# Substitutions in a nanobody directed at a TNase-like protein

The target is a TNase-like domain-containing protein from Rhodobacterales; the sequence shown may represent just one of its domains.

Target: MNWRGHAEIKPDSGVGSRETDGRVTHVRDGDTIEVGGRAIRLAALDCAETGTVAGDSATRRMKSLVGGKRVTCSLSGERSYDRWLGSCRLAGGRDIANILLGEGLCTRWR

Starting nanobody (VHH): QVKLQESGGGLVQPGESLTLSCAVSVRTLSNYLMGWYRQAPGKQREMVASIFSPRRINYLDSVKGRFTVSRDNTKNTVKLQMNSLKPEDTAIYYCNAKYFTSGGIDDYWGQGTQVTVSS

Computed backbone of the complex, before any changes:
């Protein structure tokens, strides 16, 4: 829970991830959020695409859950297009992906 | 107000099957995430299955391969087919409907139906 993250992701010489804190500045869809302007794909989630009822519902839920709030993210150092792969948790320590999975709104990515 | 009515519970032997049904009083069922939850005495309520669409279905790990959730958006019904029932499946089963708004979740519950699996 220490706030000492960096905006830029830098993999180390081995395998590792980096924790970083930031404010959620945008919610792209149910499994992609922007933290400090950086797009993060929540690797555990598979949510329906926007433009479907399920996908729009997932987007609305993510907005209400994290919109404008500070989150702590562990980033893998991998990128997918313009997104960094990772996981994020709320201030209380709850993993954001696990909340949507527990609600049944999205499925776990395999 | 959204109303949910469960039916199909009962007493069965291990290995037997039951089908639970939920009648839902809504105009457009496809707008809702539908789910089945269960609660055994002294335990927390847990999600058993959820369905938004045929490609958006979740199951509790311990029921995968035994339980099948389905929905009929024309008849406004949701079903839970429960096969190979075990004593640990004994619980009150609740139908749940969630509607996601910009401000939160509208969450609706049925009254529950008892499923008892005895040896």
């Amino acid at each position: 829970m220490n706030w000492r993250g960096h905006a830029e992701i830098k993999p180390d010489s081995g395998v590792g991830s980096r924790e970083t804190d930031g404010r959620v500045t945008h919610v792209r869809d149910g499994d992609t959020i922007e933290v400090g302007g950086r797009a993060i794909r929540l690797a555990a989630l598979d949510c329906a695409e926007t433009g479907t009822v399920a996908g729009d519902s997932a987007t609305r839920r993510m907005k209400s859950l994290v919109g404008g709030k500070r989150v702590t993210c562990s980033l893998s150092g991998e990128r997918s297009y313009d997104r960094w792969l990772g996981s994020c948790r709320l201030a209380g320590g709850r993993d954001i992906a696990n909340i949507l999975l527990g609600e049944g709104l999205c499925t776990r990515w395999r | 107000q959204v109303k949910l009515q469960e039916s199909g519970g009962g007493l069965v032997q291990p290995g037997e099957s039951l089908t639970l049904s939920c009648a839902v009083s809504v105009r457009t069922l496809s707008n809702y995430l539908m789910g089945w939850y269960r609660q055994a005495p002294g335990k927390q309520r847990e999600m058993v299955a959820s369905i938004f669409s045929p490609r958006r279905i979740n199951y509790l790990d311990s029921v995968k391969g035994r339980f099948t959730v389905s929905r009929d958006n024309t008849k406004n019904t949701v079903k839970l087919q429960m096969n190979s029932l075990k004593p640990e499946d004994t619980a009150i089963y609740y139908c749940n409907a969630k509607y996601f708004t910009s401000g939160g979740i509208d969450d609706y519950w049925g009254q529950g139906t008892q499923v008892t699996v005895s040896s």

The target's site comprises helical residues V53, A54, S57, R60, R61, S64 and L101 to E103, together with loop residues D46 to A48 and G104 to R108. Numbering is sequential along each chain and follows no antibody scheme.

All structures and effects described here are predicted, and none comes from measurement. Each design is made from, and compared with, the best one so far, called the working design.

## 1. S50Y+N58G

In the nanobody's CDR2, S50 hydrogen-bonds to the backbone of target G104, while N58 bonds to the backbone of G104 and C106 and rests against T107. Replacing both is predicted to destabilize the complex severely, and no reliable pose emerges. Tyrosine may crowd the target loop and glycine cannot make side-chain hydrogen bonds, but the two effects cannot be separated.

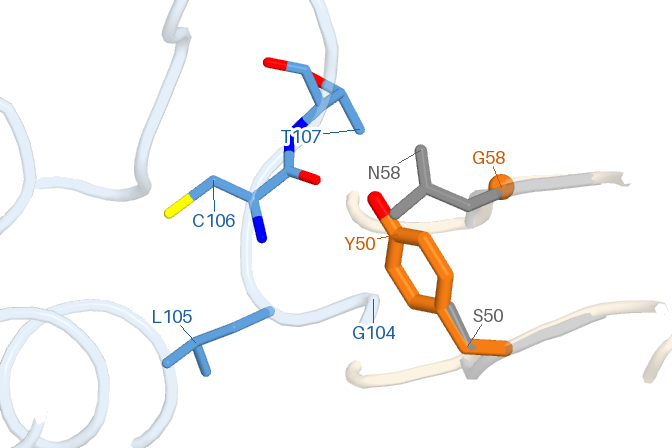
S50Y+N58G overlaid on the earlier pose near target G104 to T107, with old side chains gray, new ones orange and target residues blue. Each close-up shows one of several predicted models, with close polar atoms joined by dashes; the text counts only contacts that most of the models share.

## 2. L33H

CDR1 residue L33 lies against target G104 and L105. Histidine here is predicted to destabilize the complex greatly, leaving the binding mode unresolved. A rigid, polar ring is probably a poor partner for this nonpolar patch.

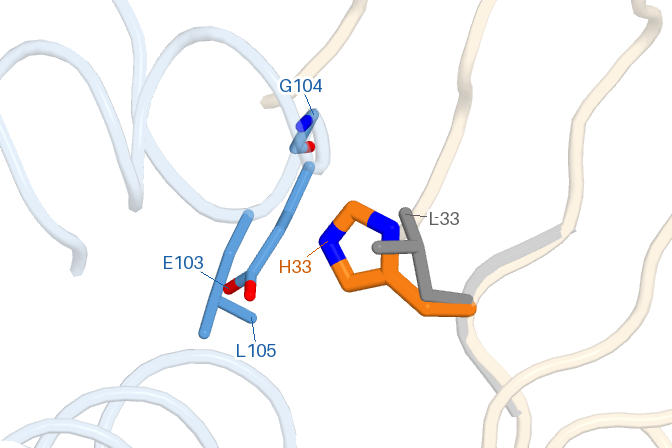
L33H overlaid on the earlier pose beside target E103, G104 and L105.

## 3. F52M+F100Q

F52 in CDR2 covers target V53, A54, S57 and L105. F100 in CDR3 contacts target S57, R61 and L105, and its backbone hydrogen-bonds to R60. The predicted result is a much less stable complex with no dependable pose. Both rings flanking target L105 give way to flexible chains, and either loss could be responsible.

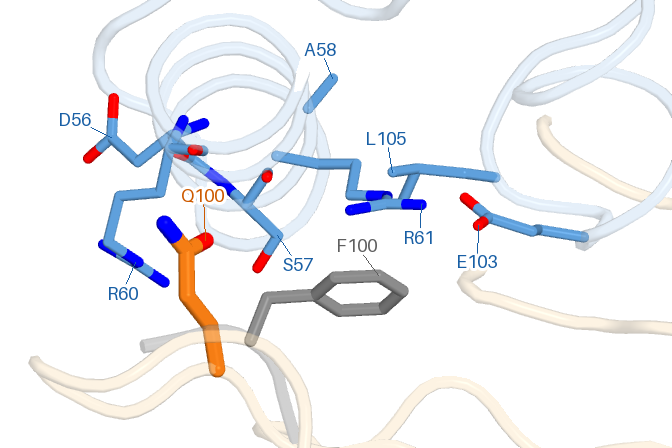
F100Q overlaid on the earlier pose among target S57, R60, R61 and L105.

## 4. F52A+T101G

This design shortens F52, which sits on the target's V53 to S57 stretch and L105, and removes the side chain of CDR3 residue T101, which grazes target R60. Strong destabilization is predicted, and the nanobody cannot be placed with confidence. Losing the ring is the likelier cause, although glycine could also loosen CDR3.

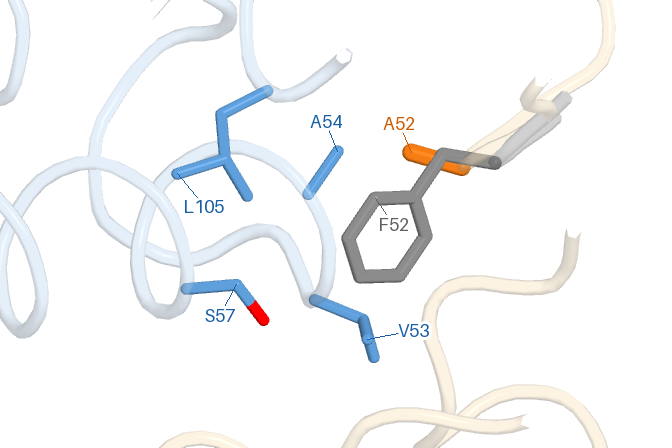
F52A with target V53, A54, S57 and L105.

## 5. N31L

N31 in CDR1 makes only marginal contact with target V53. Leucine is predicted to stabilize the complex, and this becomes the working design. L31 packs against V53, suggesting that a hydrophobic side chain makes better use of the valine's surface than a polar amide does.

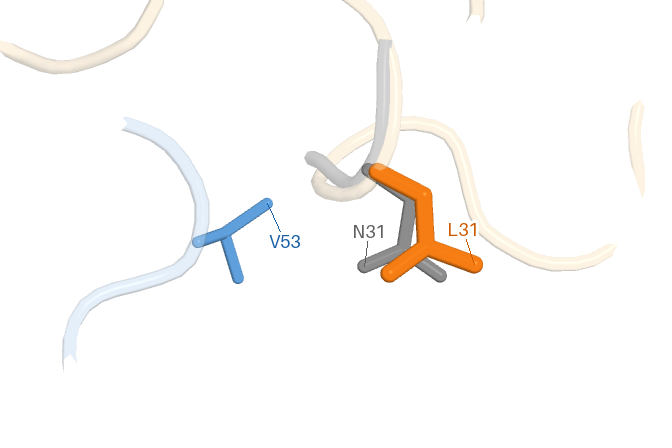
N31L next to target V53.

## 6. L33E

Glutamate replaces the CDR1 leucine that contacts target G104 and L105. The complex is predicted to be heavily destabilized, with no credible pose. Burying a charge here is probably costly, and nearby target E103 may repel it. As with histidine, a polar group seems unable to stand in for leucine.

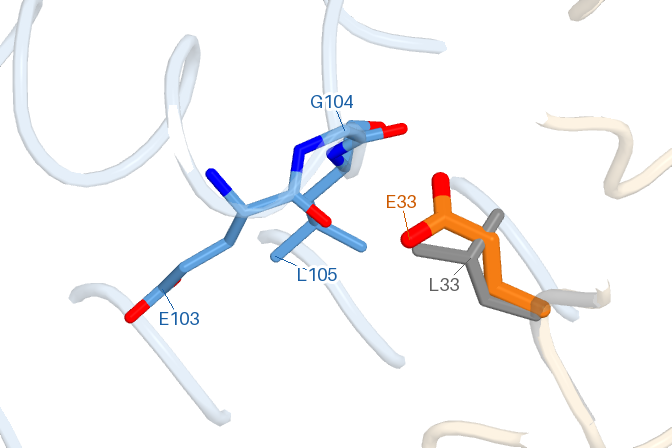
L33E overlaid on the earlier pose near target E103, G104 and L105.

## 7. S50V+F52S

In CDR2, S50 supplies a hydrogen bond to the target's G104 backbone, and F52 spans target V53, A54, S57 and L105. Together the substitutions are predicted to destabilize the complex markedly, and the pose becomes uncertain. Valine lacks the hydroxyl and serine lacks the ring's broad surface, so both may contribute.

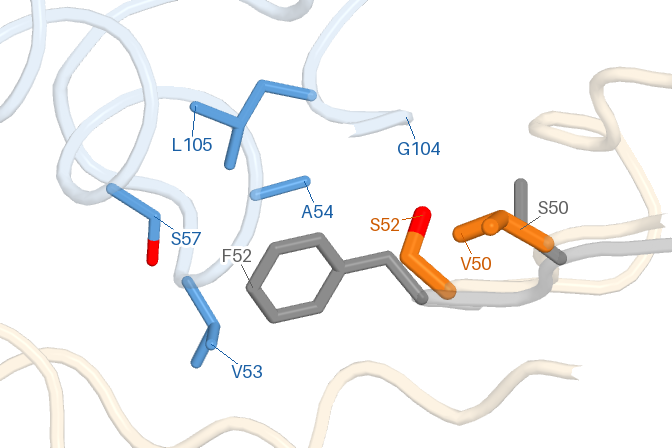
S50V+F52S with target V53, A54, S57, G104 and L105.

## 8. F52V

Here the CDR2 phenylalanine that bridges the target's helix and L105 is changed on its own. A large loss of stability is predicted, without a trustworthy pose. Hydrophobicity alone is apparently insufficient: valine is probably too short to fill the space the ring occupies.

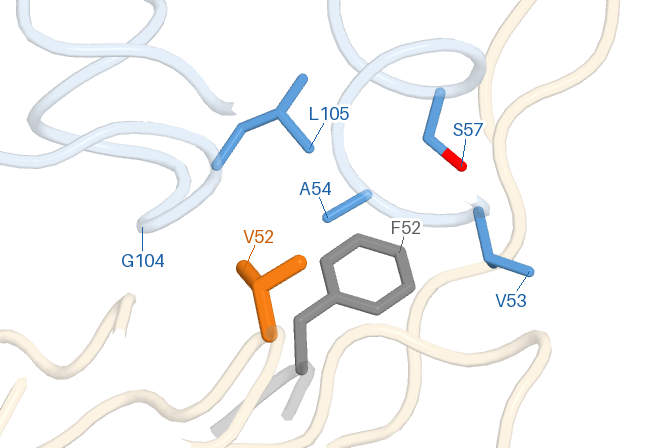
F52V facing target V53, A54, S57, G104 and L105.

## 9. F100Y+S102E

In CDR3, F100 lies against target S57, R61 and L105 with a backbone hydrogen bond to R60, while S102 only brushes target R60 and S64. The pair is predicted to stabilize the complex and joins N31L in the working design.

Y100 keeps the phenylalanine's contacts and adds a hydrogen bond to target E103. E102 packs against target R60, where its negative charge may be favorable, although no salt bridge is seen. The gain cannot be assigned to either substitution alone.

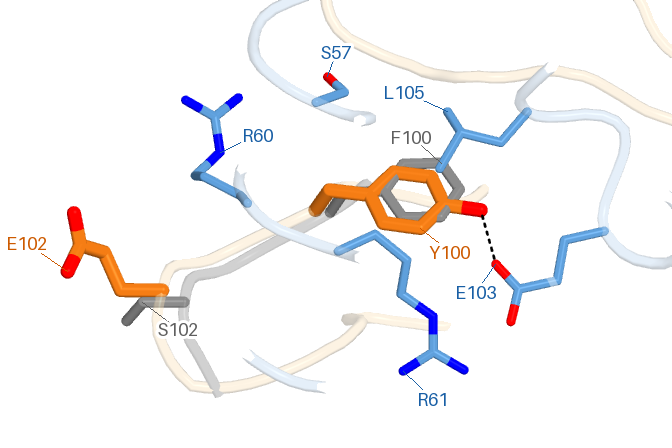
F100Y+S102E with target S57, R60, R61, E103 and L105.

## 10. Y100V

Nanobody Y100 contacts target S57, R61 and L105 and hydrogen-bonds to R60 and E103. With valine, predicted stability is essentially unchanged, and the working design keeps tyrosine.

V100 retains the packing and the backbone bond and also leans on target R60, while nanobody I105 gains contact with target E103. The hydrogen bond to E103 disappears, as do the contacts of nanobody M47 and S50 with target G104 and of F52 with target L105. Neither the ring nor its hydroxyl therefore appears essential at position 100.

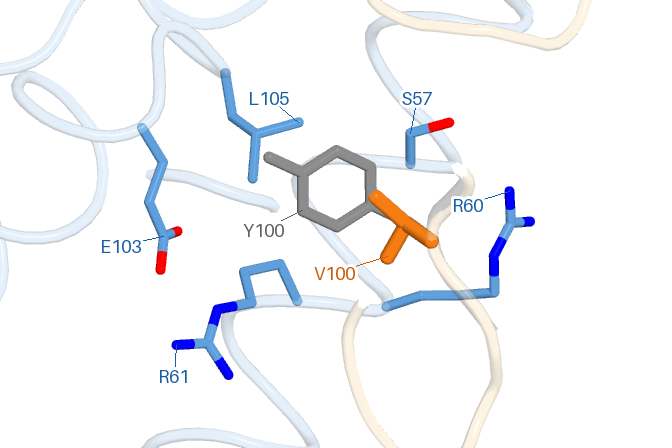
Y100V among target S57, R60, R61, E103 and L105.

## 11. I57T

CDR2 residue I57 scarcely reaches target T107. Threonine is predicted to destabilize the complex. Its contact with T107 is equally faint, but neighboring nanobody R56 stops packing against target C47. Isoleucine may help shape CDR2, though the contacts do not fully explain the result.

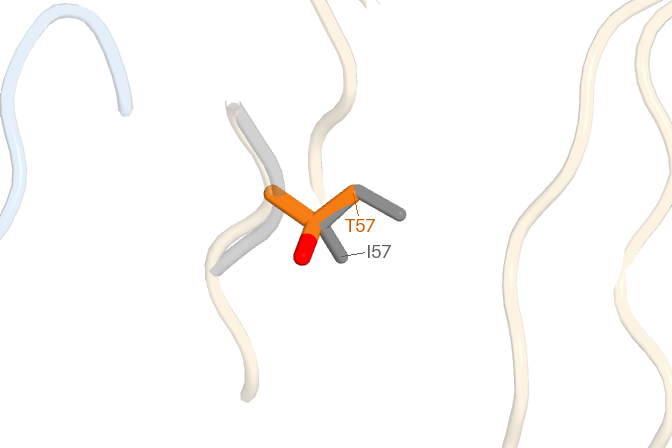
I57T, with no target residue close enough to be drawn.

## 12. S30G+F52I

S30 in CDR1 sits at the fringe of target V53, and nanobody F52 contacts target V53, A54, S57 and L105. This combination is predicted to leave the complex far less stable.

G30 remains peripheral, and I52 reaches only target A54. Nanobody L31 loses target V53, and M47 and S50 lose target G104. New packing of nanobody R56 on target D46 and a salt bridge from E102 to target K63 do not compensate. The shrunken footprint at position 52 fits the F52V result, though a role for glycine is not excluded.

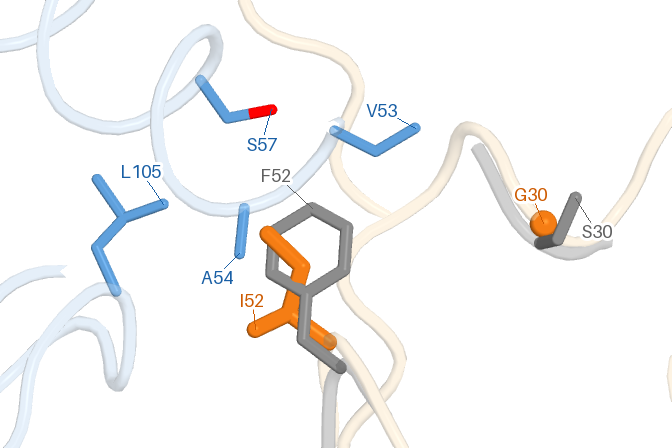
S30G+F52I with target V53, A54, S57 and L105.

## 13. R56V

R56 in CDR2 forms a salt bridge with target D46, hydrogen-bonds to the backbone of D46 and C47, and lies along C47 and A48. Valine is predicted to stabilize the complex and is carried into the working design.

V56 trades those interactions for packing against target C106, and the bond from nanobody S50 to target G104 is also lost. A compact hydrophobic contact may be worth more here than polar bonds that require immobilizing and partly desolvating a long arginine.

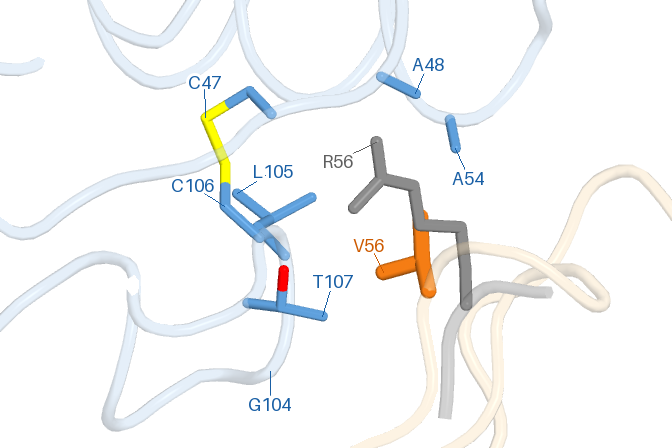
R56V near target C47, A48 and C106.

## 14. R55Y+Y100K

CDR2 residue R55 forms a salt bridge with target D46, while nanobody Y100 engages target S57, R60, R61, E103 and L105. Changing both is predicted to destabilize the complex sharply, and no convincing pose is found. Tyrosine removes the ion pair, and lysine brings positive charge toward the target's two arginines; either could account for the loss.

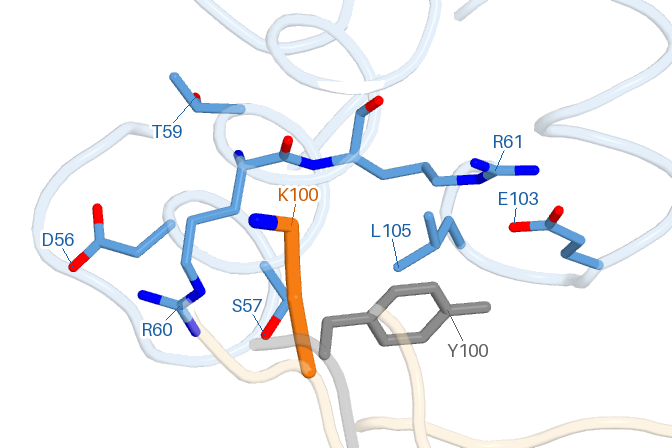
Y100K overlaid on the earlier pose near target S57, R60, R61, E103 and L105.

## 15. I105L

I105 in CDR3 rests against target R61. Leucine is predicted neither to stabilize nor to destabilize the complex appreciably, so isoleucine stays. L105 of the nanobody gives up the R61 contact and just grazes target E103, suggesting that this packing contributes little.

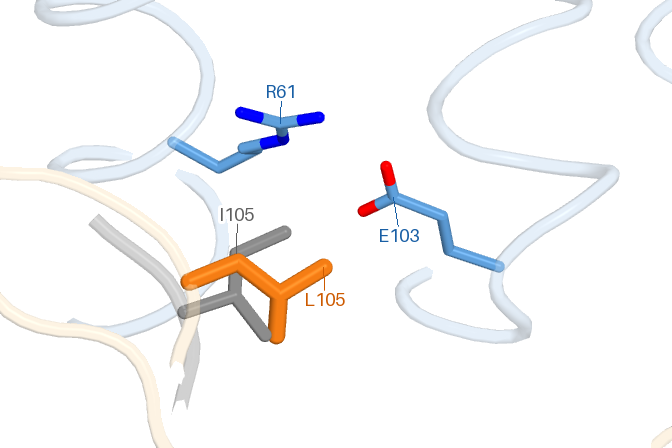
I105L beside target R61 and E103.

## 16. K98E

CDR3 residue K98 has only a glancing contact with target E103. Reversing its charge is predicted to cause major destabilization, with the pose left undetermined. Glutamate may turn an attraction to E103 into repulsion, since charges can interact without close packing.

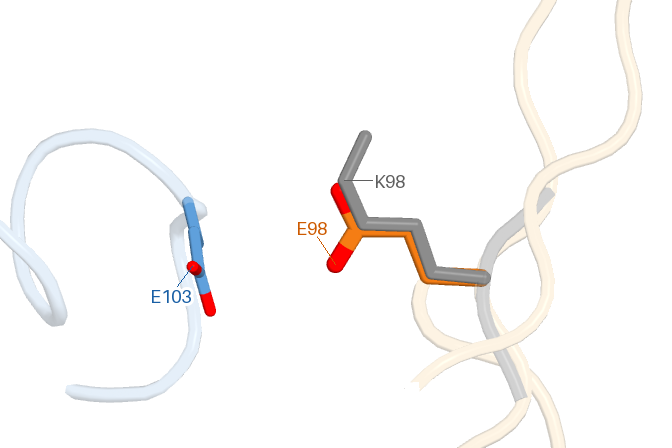
K98E overlaid on the earlier pose near target E103.

## 17. Y100W

Tryptophan replaces the CDR3 tyrosine that lies on target S57, R61 and L105 and bonds to R60 and E103. The complex is predicted to be greatly destabilized.

W100 keeps the packing and the backbone bond to R60, but touches E103 without hydrogen-bonding to it. Nanobody M47 loses target G104, and I105 loses target R61. Because valine also lacks the E103 bond and is tolerated, excess bulk is the more plausible cause.

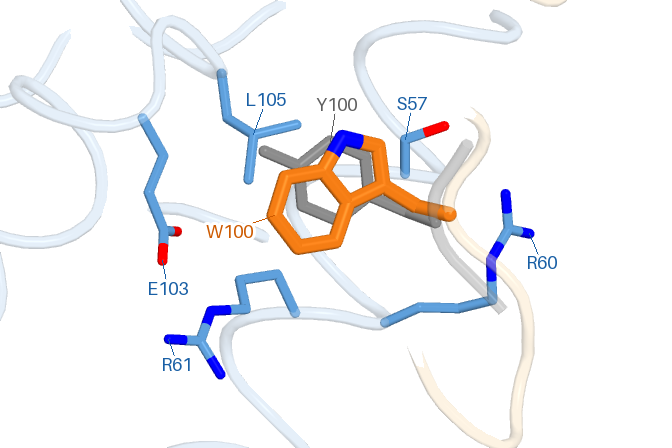
Y100W with target S57, R60, R61, E103 and L105.

## 18. Y100R

Nanobody Y100, which sits between target R60, R61 and L105 and bonds to E103, is changed to arginine. This is predicted to destabilize the complex severely and yields no well-defined pose. Repulsion from the target's arginines and poorer packing on its leucine probably outweigh any attraction to E103.

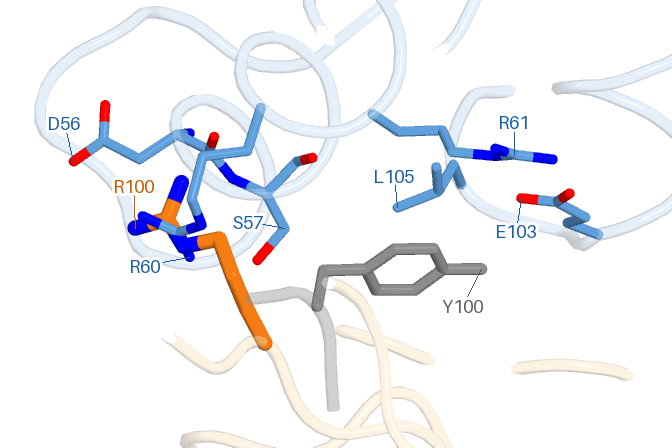
Y100R overlaid on the earlier pose among target S57, R60, R61, E103 and L105.

## 19. N58H

In the working design, CDR2 residue N58 hydrogen-bonds to the backbone of target C106 and contacts T107. A less stable complex is predicted with histidine. H58 preserves both interactions and adds packing on target G104, while nanobody M47 loses its own G104 contact. The larger ring may disturb the fit along this loop, but the contacts offer no clear explanation.

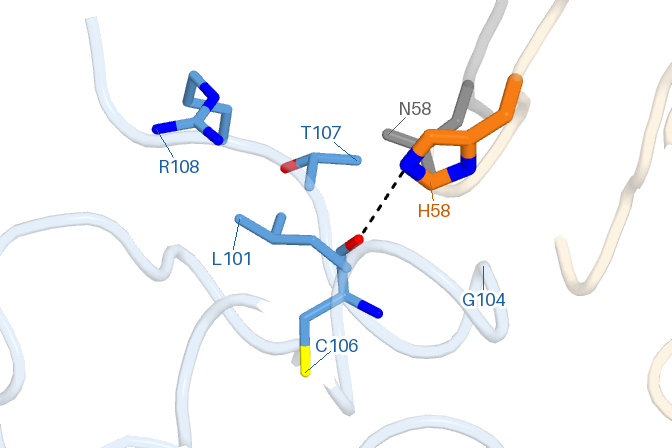
N58H along target G104, C106 and T107.

## The resulting design and the target's preferences

The best overall is design 13, which carries N31L+R56V+F100Y+S102E. It has a confidently modelled interface and is predicted to form a far more stable complex than the starting nanobody.

Final nanobody: QVKLQESGGGLVQPGESLTLSCAVSVRTLSLYLMGWYRQAPGKQREMVASIFSPRVINYLDSVKGRFTVSRDNTKNTVKLQMNSLKPEDTAIYYCNAKYYTEGGIDDYWGQGTQVTVSS

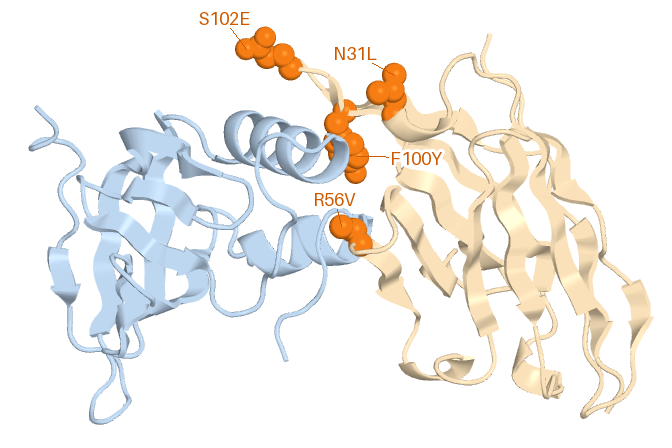
The final complex, with the target pale blue, the nanobody pale orange and side chains that differ from the start as orange spheres.

The predictions favor a hydrophobic center built around target L105. Nanobody position 52 prefers phenylalanine, as every design replacing it fares much worse, and position 33 prefers leucine to histidine or glutamate. Position 100 suits an uncharged, largely nonpolar side chain no bigger than tyrosine, with its backbone bonded to target R60. Around this center, L31 against target V53 and V56 against target C106 each improve predicted stability.

Among polar residues, the predictions favor N58 along the target's C106 backbone and K98 near target E103. The best design also has R55 paired with target D46 and carries E102, although neither is tested alone. Position 57 prefers isoleucine to threonine, whereas position 105 accepts isoleucine or leucine.

The predictions argue against smaller side chains at position 52, polar ones at 33, negative charge at 98, and positive charge or extra bulk at 100.